# Side-chain substitutions in a minibinder against DsbA

## The starting design

The target is the disulfide bond formation protein DsbA from Alphaproteobacteria, and the binder is an 85-residue helical miniprotein. All structures and effects described here are computed, not measured.

Target sequence: MIEYSSLTCPHCRQFHTEILPKIKKNYIDTGKVKLIYRDFPFDQLGLLATVMARCAPLKRYFGFIDVLFQKQADWSRSQDPFGELSRIGKLGGLNPSDFDACLKNQELIDGLVEKRLEGQKKFDVNATPTFIIDGDHKIVGSQPYEEFEKVFSQKAK

Starting binder: HRLLERLELYYEMNPRTLQEASETRTGWDPEGFRRRYEEYRRRVEAALAAGEGGADREASERLARALAAEFHQWSYRELRALLAQ

A model of the two together, with the target as the first chain:
């Protein structure tokens, strides 16, 4: 399953905090489904939060994604969003000078936006979260767990 | 024309963030921001056109990519300046 997701999207946060743990237990950890997470930022703050997570070693990336969703309101609606992001980065081992350099890494930024354009064109993605299952089945939005299970059960047959 | 789509996304990503930040701050100028985008778009288009069939194609494409990147970096500085208020 491919997920197109934005760190500033409330529905993406809802999926990751409320629905994904059930999918992980029943389908991902059991080897029945592989989750491929794809960045799909809609705004500049979401883009730059993604850039911070991508600056870390790949092993830390999903740890950053998890914390950024858990604390979404704290940093995205803050009066100082970049101060909040820098604090989260520091707790994850990204010191403030590396954080500042990361947000100016234009090669990384260009690559993320290019991948967003690829997803938009390939699967007609125009909202987050959007899920692509087996290359052709699309789920749009943070649907109840049962909608994912229905699709996974059909594909298993 | 993919580079022009990327430049357009750099432009489109800003109105939501900057508009929300501007509700409690001053200095957000959406018309000035749009004019800056249009200036950069013209320069990118000119650089791409200059590279057609020429020995300087790679240099022209590098210039076009650098201009699109420069617009994004400028927009990031504008966001940081607005949020610092």
């Amino acid at each position: 399953m491919i997920e197109y997701s934005s760190l500033t999207c409330p529905h993406c946060r809802q999926f990751h905090t409320e629905i994904l743990p059930k999918i992980k237990k029943n389908y991902i950890d059991t080897g029945k489904v592989k989750l491929i997470y794809r960045d799909f930022p809609f705004d500049q703050l979401g883009l730059l939060a993604t850039v911070m997570a991508r600056c870390a070693p790949l092993k830390r990336y999903f740890g950053f994604i998890d914390v950024l969703f858990q604390k979404q309101a704290d940093w995205s609606r803050s009066q100082d969003p970049f101060g909040e992001l820098s604090r989260i980065g520091k707790l994850g081992g990204l010191n403030p000078s590396d954080f500042d350099a990361c947000l100016k890494n234009q090669e990384l930024i260009d690559g993320l936006v290019e991948k967003r354009l690829e997803g938009q064109k390939k699967f007609d993605v125009n909202a987050t979260p959007t899920f692509i299952i087996d290359g052709d089945h699309k789920i749009v939005g943070s649907q109840p767990y049962e909608e994912f299970e229905k699709v996974f059960s059909q594909k298993a047959k | 024309h993919r580079l022009l789509e990327r430049l357009e996304l750099y432009y489109e990503m800003n109105p939501r963030t900057l508009q929300e930040a501007s509700e409690t701050r001053t200095g957000w100028d959406p018309e000035g921001f749009r004019r800056r985008y249009e200036e950069y778009r013209r320069r990118v288009e000119a650089a791409l056109a200059a590279g057609e069939g020429g020995a300087d194609r790679e240099a022209s494409e590098r210039l076009a990519r650098a201009l699109a990147a420069e617009f994004h970096q400028w927009s990031y500085r504008e966001l940081r300046a607005l949020l610092a208020q």

Binder helix 1 lays Leu9 and Tyr10 against target Val113 and its neighbours, and Met13 against target Pro41, Asp43 and Leu47. Nearby, binder Arg2, Glu5 and Arg6 form salt bridges. Helix 3 runs from target Gln106 to a hydrophobic patch around target Phe82, covered by binder Tyr76, Leu79, Arg80 and Leu83.

Each step makes paired substitutions in the binder and is compared with the parent sequence, the best design up to that point.

## Helix 1 and its charged partners

Step 1. With Arg2→Thr + Tyr10→Leu, the binder is predicted to grip the target worse. Threonine gives up the salt bridge to target Glu114. Leucine still meets target Val113 but loses the packing on Ile109 and, lacking a hydroxyl, the hydrogen bonds to Gln106 and Asp110.

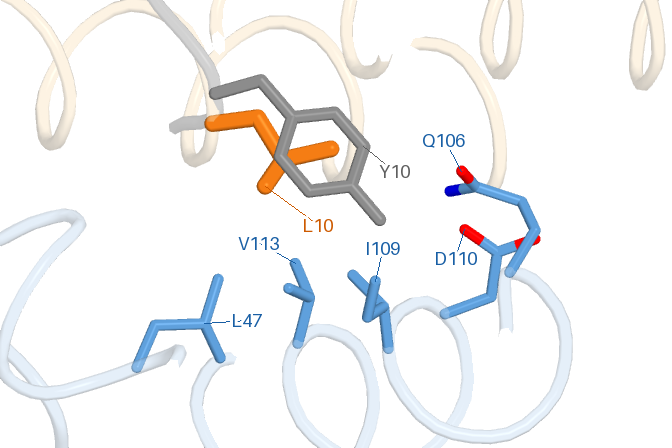
Tyr10→Leu near target Gln106, Ile109, Asp110 and Val113, with the old side chain gray, the new one orange and target residues blue. Each close-up shows one of several predicted models, with close polar atoms joined by dashes; only those that persist from model to model count as bonds in the text.

Step 2. The predicted consequence of Tyr10→Gln + Ser75→Asp is greatly weakened binding. No reliable pose emerges. Glutamine may be a poor replacement for a ring resting on target Ile109 and Val113, while aspartate adds charge where serine only grazes target Gln44.

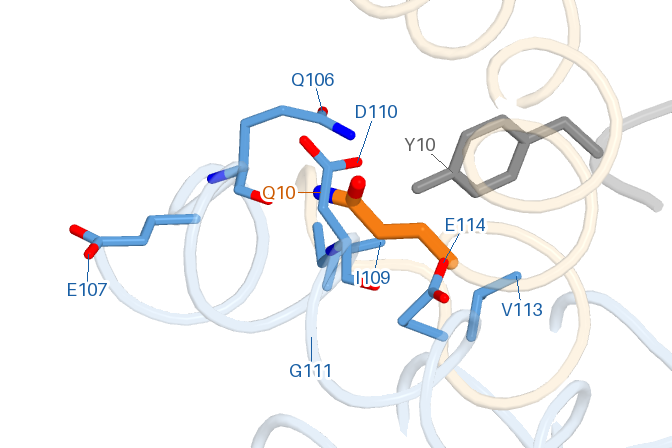
Tyr10→Gln, overlaid on the parent's pose, near target Gln106, Ile109, Asp110 and Val113.

Step 3. The Arg2→Lys + Arg80→Tyr form is expected to grip the target far less tightly. Lys2 keeps the positive charge but makes no lasting contact, and binder Glu5 slips off target Leu117. Tyr80 rests on target Phe82 as arginine did. New contacts with target Gln44 evidently do not compensate.

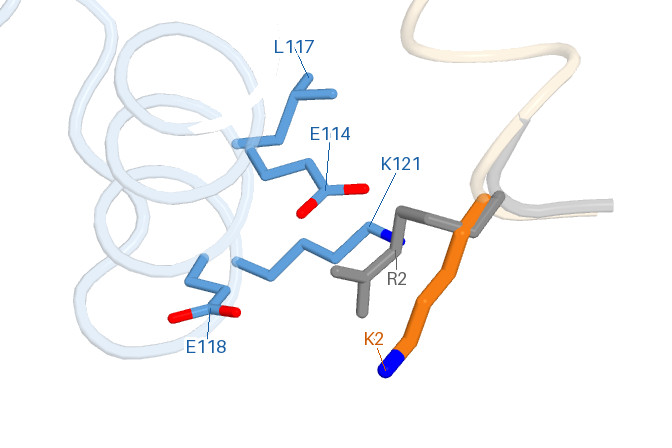
Arg2→Lys near target Glu114, Leu117 and Lys121.

Step 4. The Arg6→Phe + Arg25→Leu mutant is predicted to bind far less avidly than the parent sequence. Its placement is uncertain. Neither hydrophobic side chain can reproduce the polar contacts: Arg6 pairs with target Asp110 and Glu114, and Arg25 hydrogen-bonds to the backbone of target Gln79.

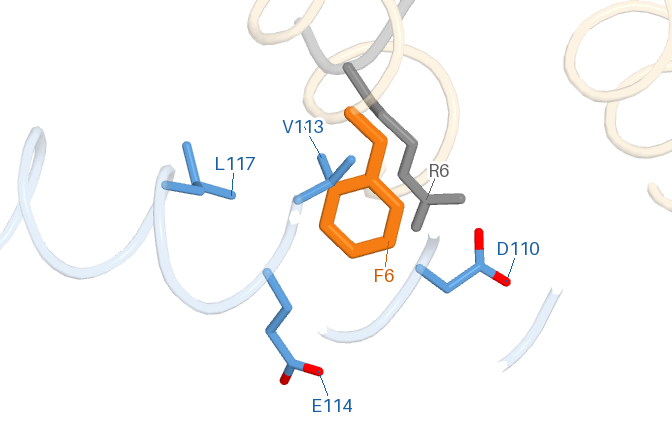
Arg6→Phe near target Asp110, Val113 and Glu114.

## Helix 3 and the target's Phe82 patch

Step 5. With Ala69→Glu + Tyr76→Ser, the modelled grip is much worse. Serine barely reaches target Leu48 and leaves Phe82, both previously covered by the tyrosine ring. Glu69 keeps alanine's contact with target Gln106 but brings a negative charge close to Asp110. Lost packing and repulsion may both contribute.

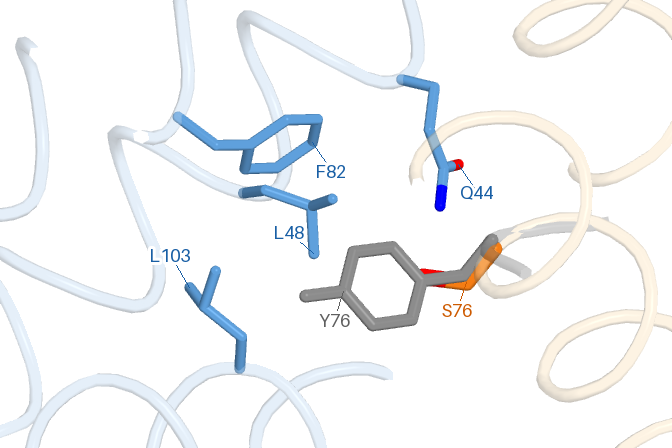
Tyr76→Ser near target Leu48, Phe82 and Leu103.

Step 6. Leu79→Asn + Leu83→Ala leaves predicted binding essentially preserved. Asn79 trades packing on target Gln44 and Phe82 for a hydrogen bond to Gln44, and Ala83 only skims target Pro81 and Phe82. Binder Arg80 gains a salt bridge to target Asp100, and binder Gln73 bonds to the backbone of target Lys104, perhaps offsetting the losses. The parent is retained.

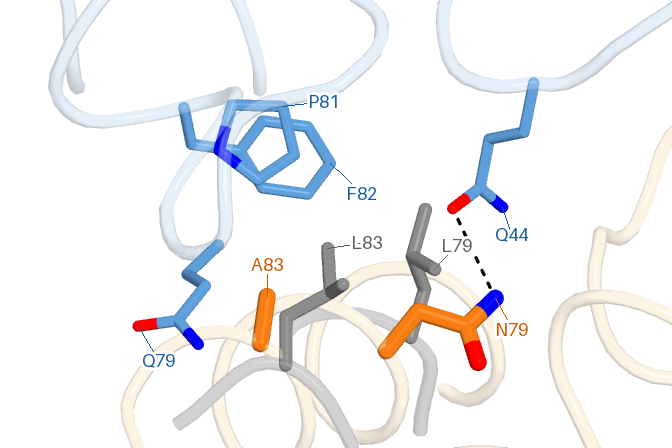
Leu79→Asn + Leu83→Ala near target Gln44, Pro81 and Phe82.

## The faces of helices 1 and 3

Step 7. The Glu5→Ser + Met13→Ser form is computed to hold the target far less tightly. The model cannot place it reliably. Serine is probably too short either to fill methionine's space against target Pro41, Asp43 and Leu47 or to cover target Leu117, and it cannot form a salt bridge to Lys121.

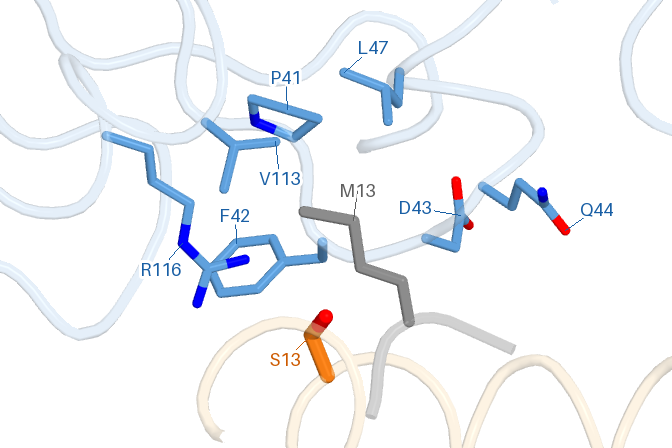
Met13→Ser, overlaid on the parent's pose, near target Pro41, Asp43, Gln44 and Leu47.

Step 8. The Arg2→Lys + Leu9→Asp mutant is expected to bind much less avidly than its parent. Asp9 gains a salt bridge to target Arg116 but sets a carboxylate against Val113 and Leu117, where shedding water is likely to be costly. Lys2 merely brushes target Glu114.

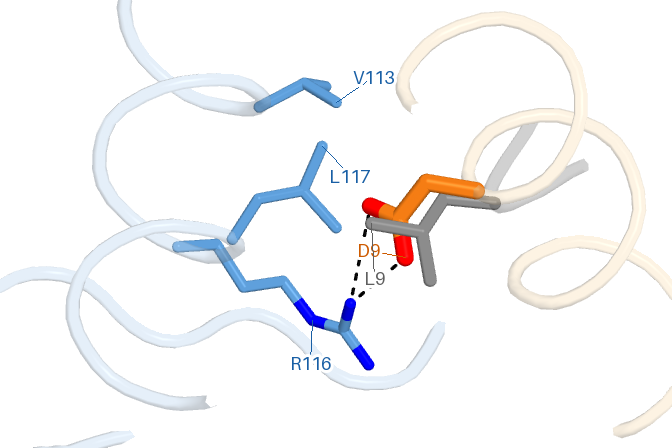
Leu9→Asp near target Val113, Arg116 and Leu117.

Step 9. With Gln73→Val + Ser75→Asn, the predicted grip is far worse. No dependable pose is found. Valine cannot make glutamine's hydrogen bond to target Gln106, and its branched side chain suits a helix less well. The slight contact of Ser75 with target Gln44 explains little.

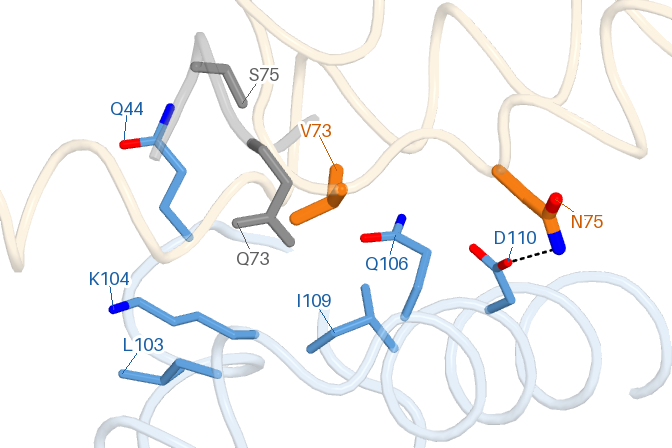
Gln73→Val + Ser75→Asn near target Gln44, Lys104 and Gln106.

Step 10. The computed consequence of Glu5→Phe + Ala69→Ile is sharply weakened binding. The pose is unresolved. Phenylalanine removes the charge that pairs with target Lys121, and isoleucine may crowd target Gln106, against which alanine already fits.

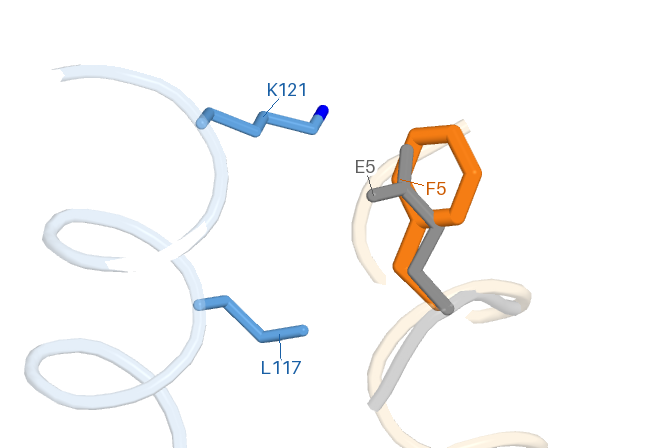
Glu5→Phe near target Leu117 and Lys121.

## Helix 3 and the target's Gln44 region

Step 11. The Glu58→Ala + Ala68→Ile form is predicted to grip the target more tightly. Neither position contacts the target consistently, before or after. Binder Thr17 settles against target Gln44 while binder Arg6 leaves target Val113. These shifts do not clearly explain the gain, which may arise within the binder's fold. Both substitutions are carried forward.

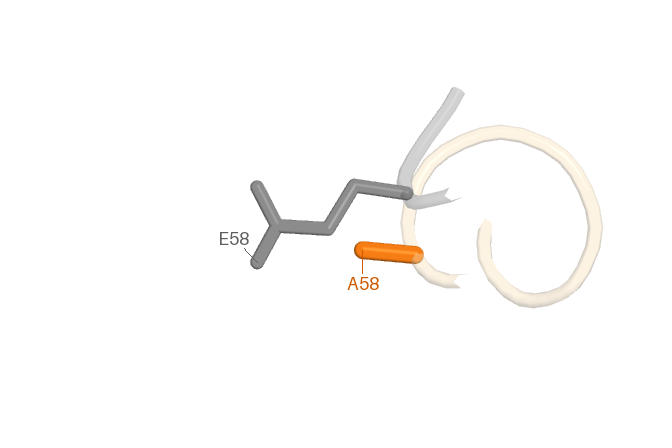
Glu58→Ala, with no target residue close enough to be drawn.

Step 12. The Gln73→His + Leu79→Thr mutant is expected to bind less avidly than the parent sequence. His73 loses what is, in this parent, only light contact with target Lys104 and Gln106. Thr79 hydrogen-bonds to target Gln44 but leaves Phe82, and binder Thr17 comes off Gln44. Since Asn79 makes a similar trade in step 6, leaving Phe82 may not be the whole explanation.

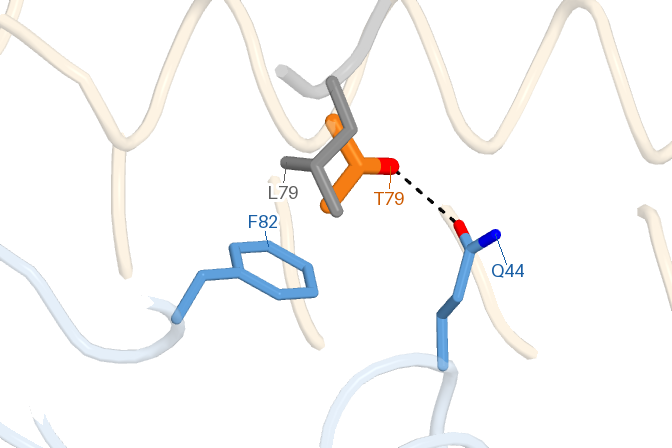
Leu79→Thr near target Gln44 and Phe82.

Step 13. With Arg16→Ile + His72→Tyr, the modelled grip is better. Tyr72 keeps histidine's packing on target Gln106 and Ile109, extends to Leu47, and hydrogen-bonds to Gln44 instead of Gln106. Ile16 exchanges a bond to the backbone of target Phe42 for packing on Asp43. Binder Thr17 also reaches target Leu45, although binder Asn14 loses its bond to target Gln44. Broader packing plausibly explains the gain, and the pair enters the parent sequence.

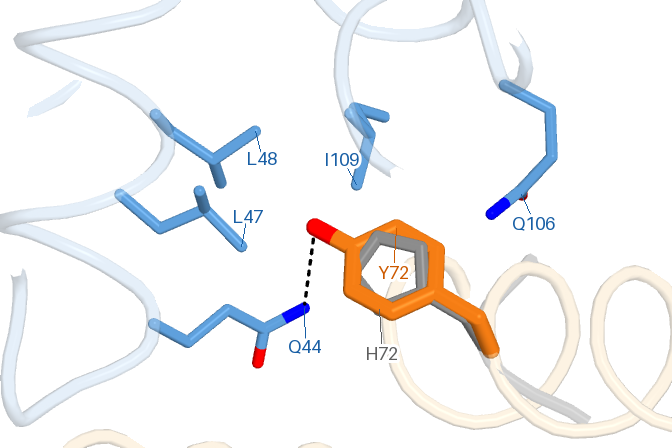
His72→Tyr near target Gln44, Leu47, Gln106 and Ile109.

## Polar contacts along both helices

Step 14. Arg2→Lys + Glu5→Ile results in weakened predicted binding. Here lysine keeps the salt bridge to target Glu114. Ile5 still lies on target Leu117 but cannot pair with Lys121, and binder Tyr72 loses its bond to target Gln44. The missing charge pair is a plausible cause.

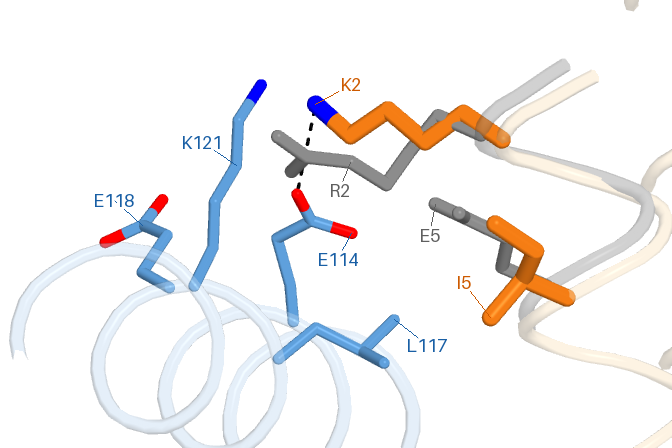
Arg2→Lys + Glu5→Ile near target Glu114, Leu117 and Lys121.

Step 15. The Thr17→Arg + Thr24→Asn form is expected to grip about as tightly as its parent. Both positions disengage, giving up Thr17's packing and hydrogen bonds at target Gln44 and Leu45 and Thr24's bond to target Gln79. These contacts may matter little, or be offset as binder Glu20 moves away from the like charge of target Asp43. The parent stands.

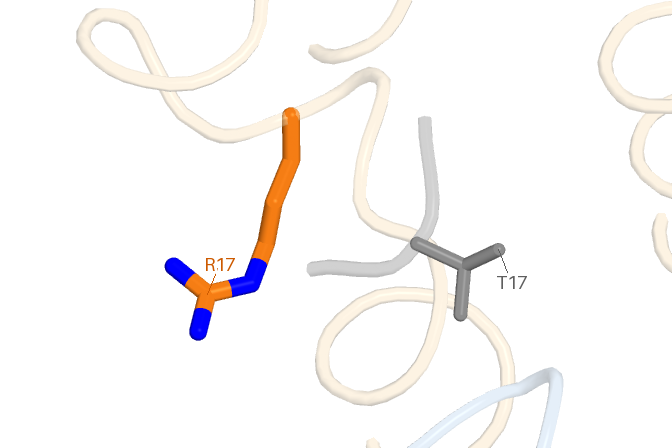
Thr17→Arg, with the old binder overlaid on the new pose and no target residue close enough to be drawn.

Step 16. The Glu5→Asp + Ser75→Gly mutant is predicted to bind less avidly than the parent sequence. Asp5 retains the contacts with target Leu117 and Lys121, and Gly75 grazes target Gln44 as serine did. However, binder Thr17 loses its packing and binder Tyr72 its bond to Gln44, possibly because glycine loosens helix 3.

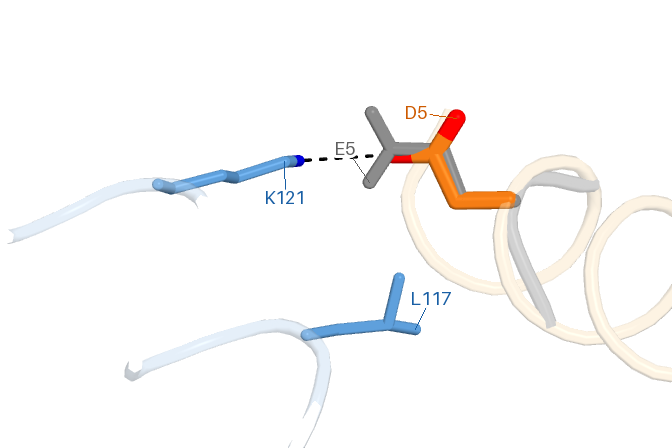
Glu5→Asp near target Leu117 and Lys121.

Step 17. With Gln73→Glu + Ser75→Thr, the computed grip is worse. Glutamate lacks the amide donor and loses the hydrogen bonds to target Gln106 and the Lys104 backbone. Thr75 bonds to target Gln44, perhaps competing with binder Tyr72, which loses that bond and its packing on target Gln106.

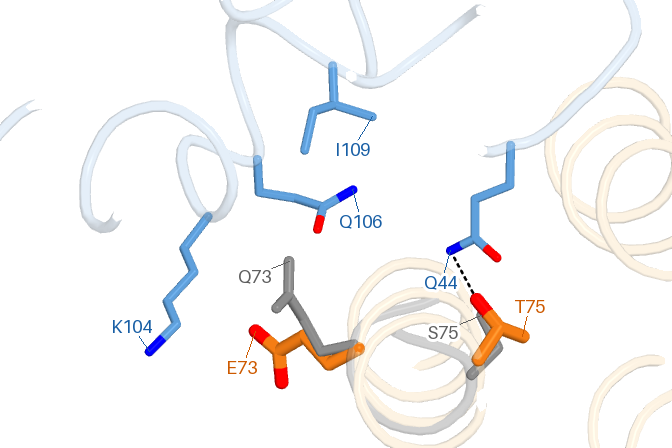
Gln73→Glu + Ser75→Thr near target Gln44, Lys104 and Gln106.

Step 18. The predicted consequence of Ile16→Lys + Tyr76→Leu is weakened binding. Lys16 leaves target Asp43 despite their opposite charges, and neighbouring contacts from binder Asn14 and Thr17 fall away. Leu76 still covers target Leu48 and Phe82, touching Leu103 instead of Lys104. The loss may therefore lie in helix 1, although the substitutions cannot be separated.

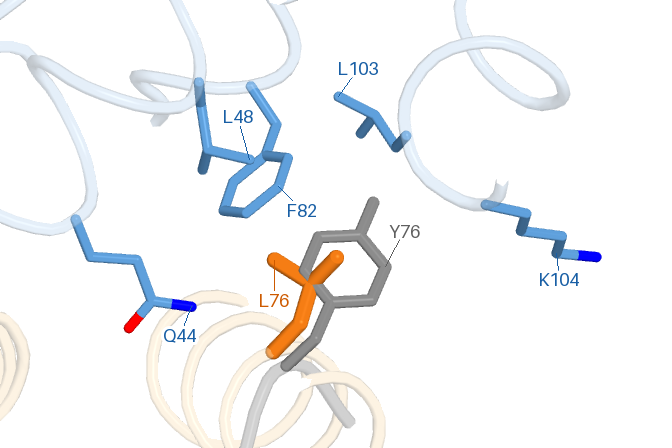
Tyr76→Leu near target Leu48, Phe82, Leu103 and Lys104.

## The resulting complex

The best design comes from step 13 and carries Arg16→Ile + Glu58→Ala + Ala68→Ile + His72→Tyr. It is predicted to bind far better than the starting design, with a confidently modelled interface.

Final binder: HRLLERLELYYEMNPITLQEASETRTGWDPEGFRRRYEEYRRRVEAALAAGEGGADRAASERLARALIAEFYQWSYRELRALLAQ

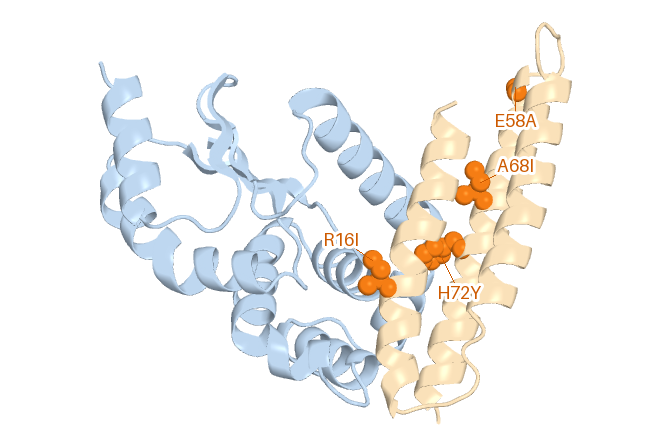
The final complex, with the target pale blue, the binder pale orange and side chains that differ from the start as orange spheres.

## What the target asks of a binder

Because every substitution has a partner, preferences at single positions are inferences. The predictions favor sizeable nonpolar or aromatic side chains at the centre: binder Leu9 and Tyr10 around target Val113, Met13 against target Pro41 and Leu47, and Tyr76 over target Leu48 and Phe82. They also favor binder Tyr72 spanning target Leu47 and Ile109, together with Ile16, and the Ala58 and Ile68 pair away from the interface.

Around this centre, they favor complementary polar groups: binder Arg2 and Arg6 facing target Glu114 and Asp110, Glu5 facing target Lys121, and Gln73 beside target Gln106. Binder positions 69 and 75 appear best left as alanine and serine, whereas 17, 24, 79 and 83 seem more tolerant.

The changes to avoid, on these predictions, are shrinking the central side chains, placing charge on the target's Val113 and Leu117 surface, bringing an acid near target Asp110, and replacing salt bridges with hydrophobic groups.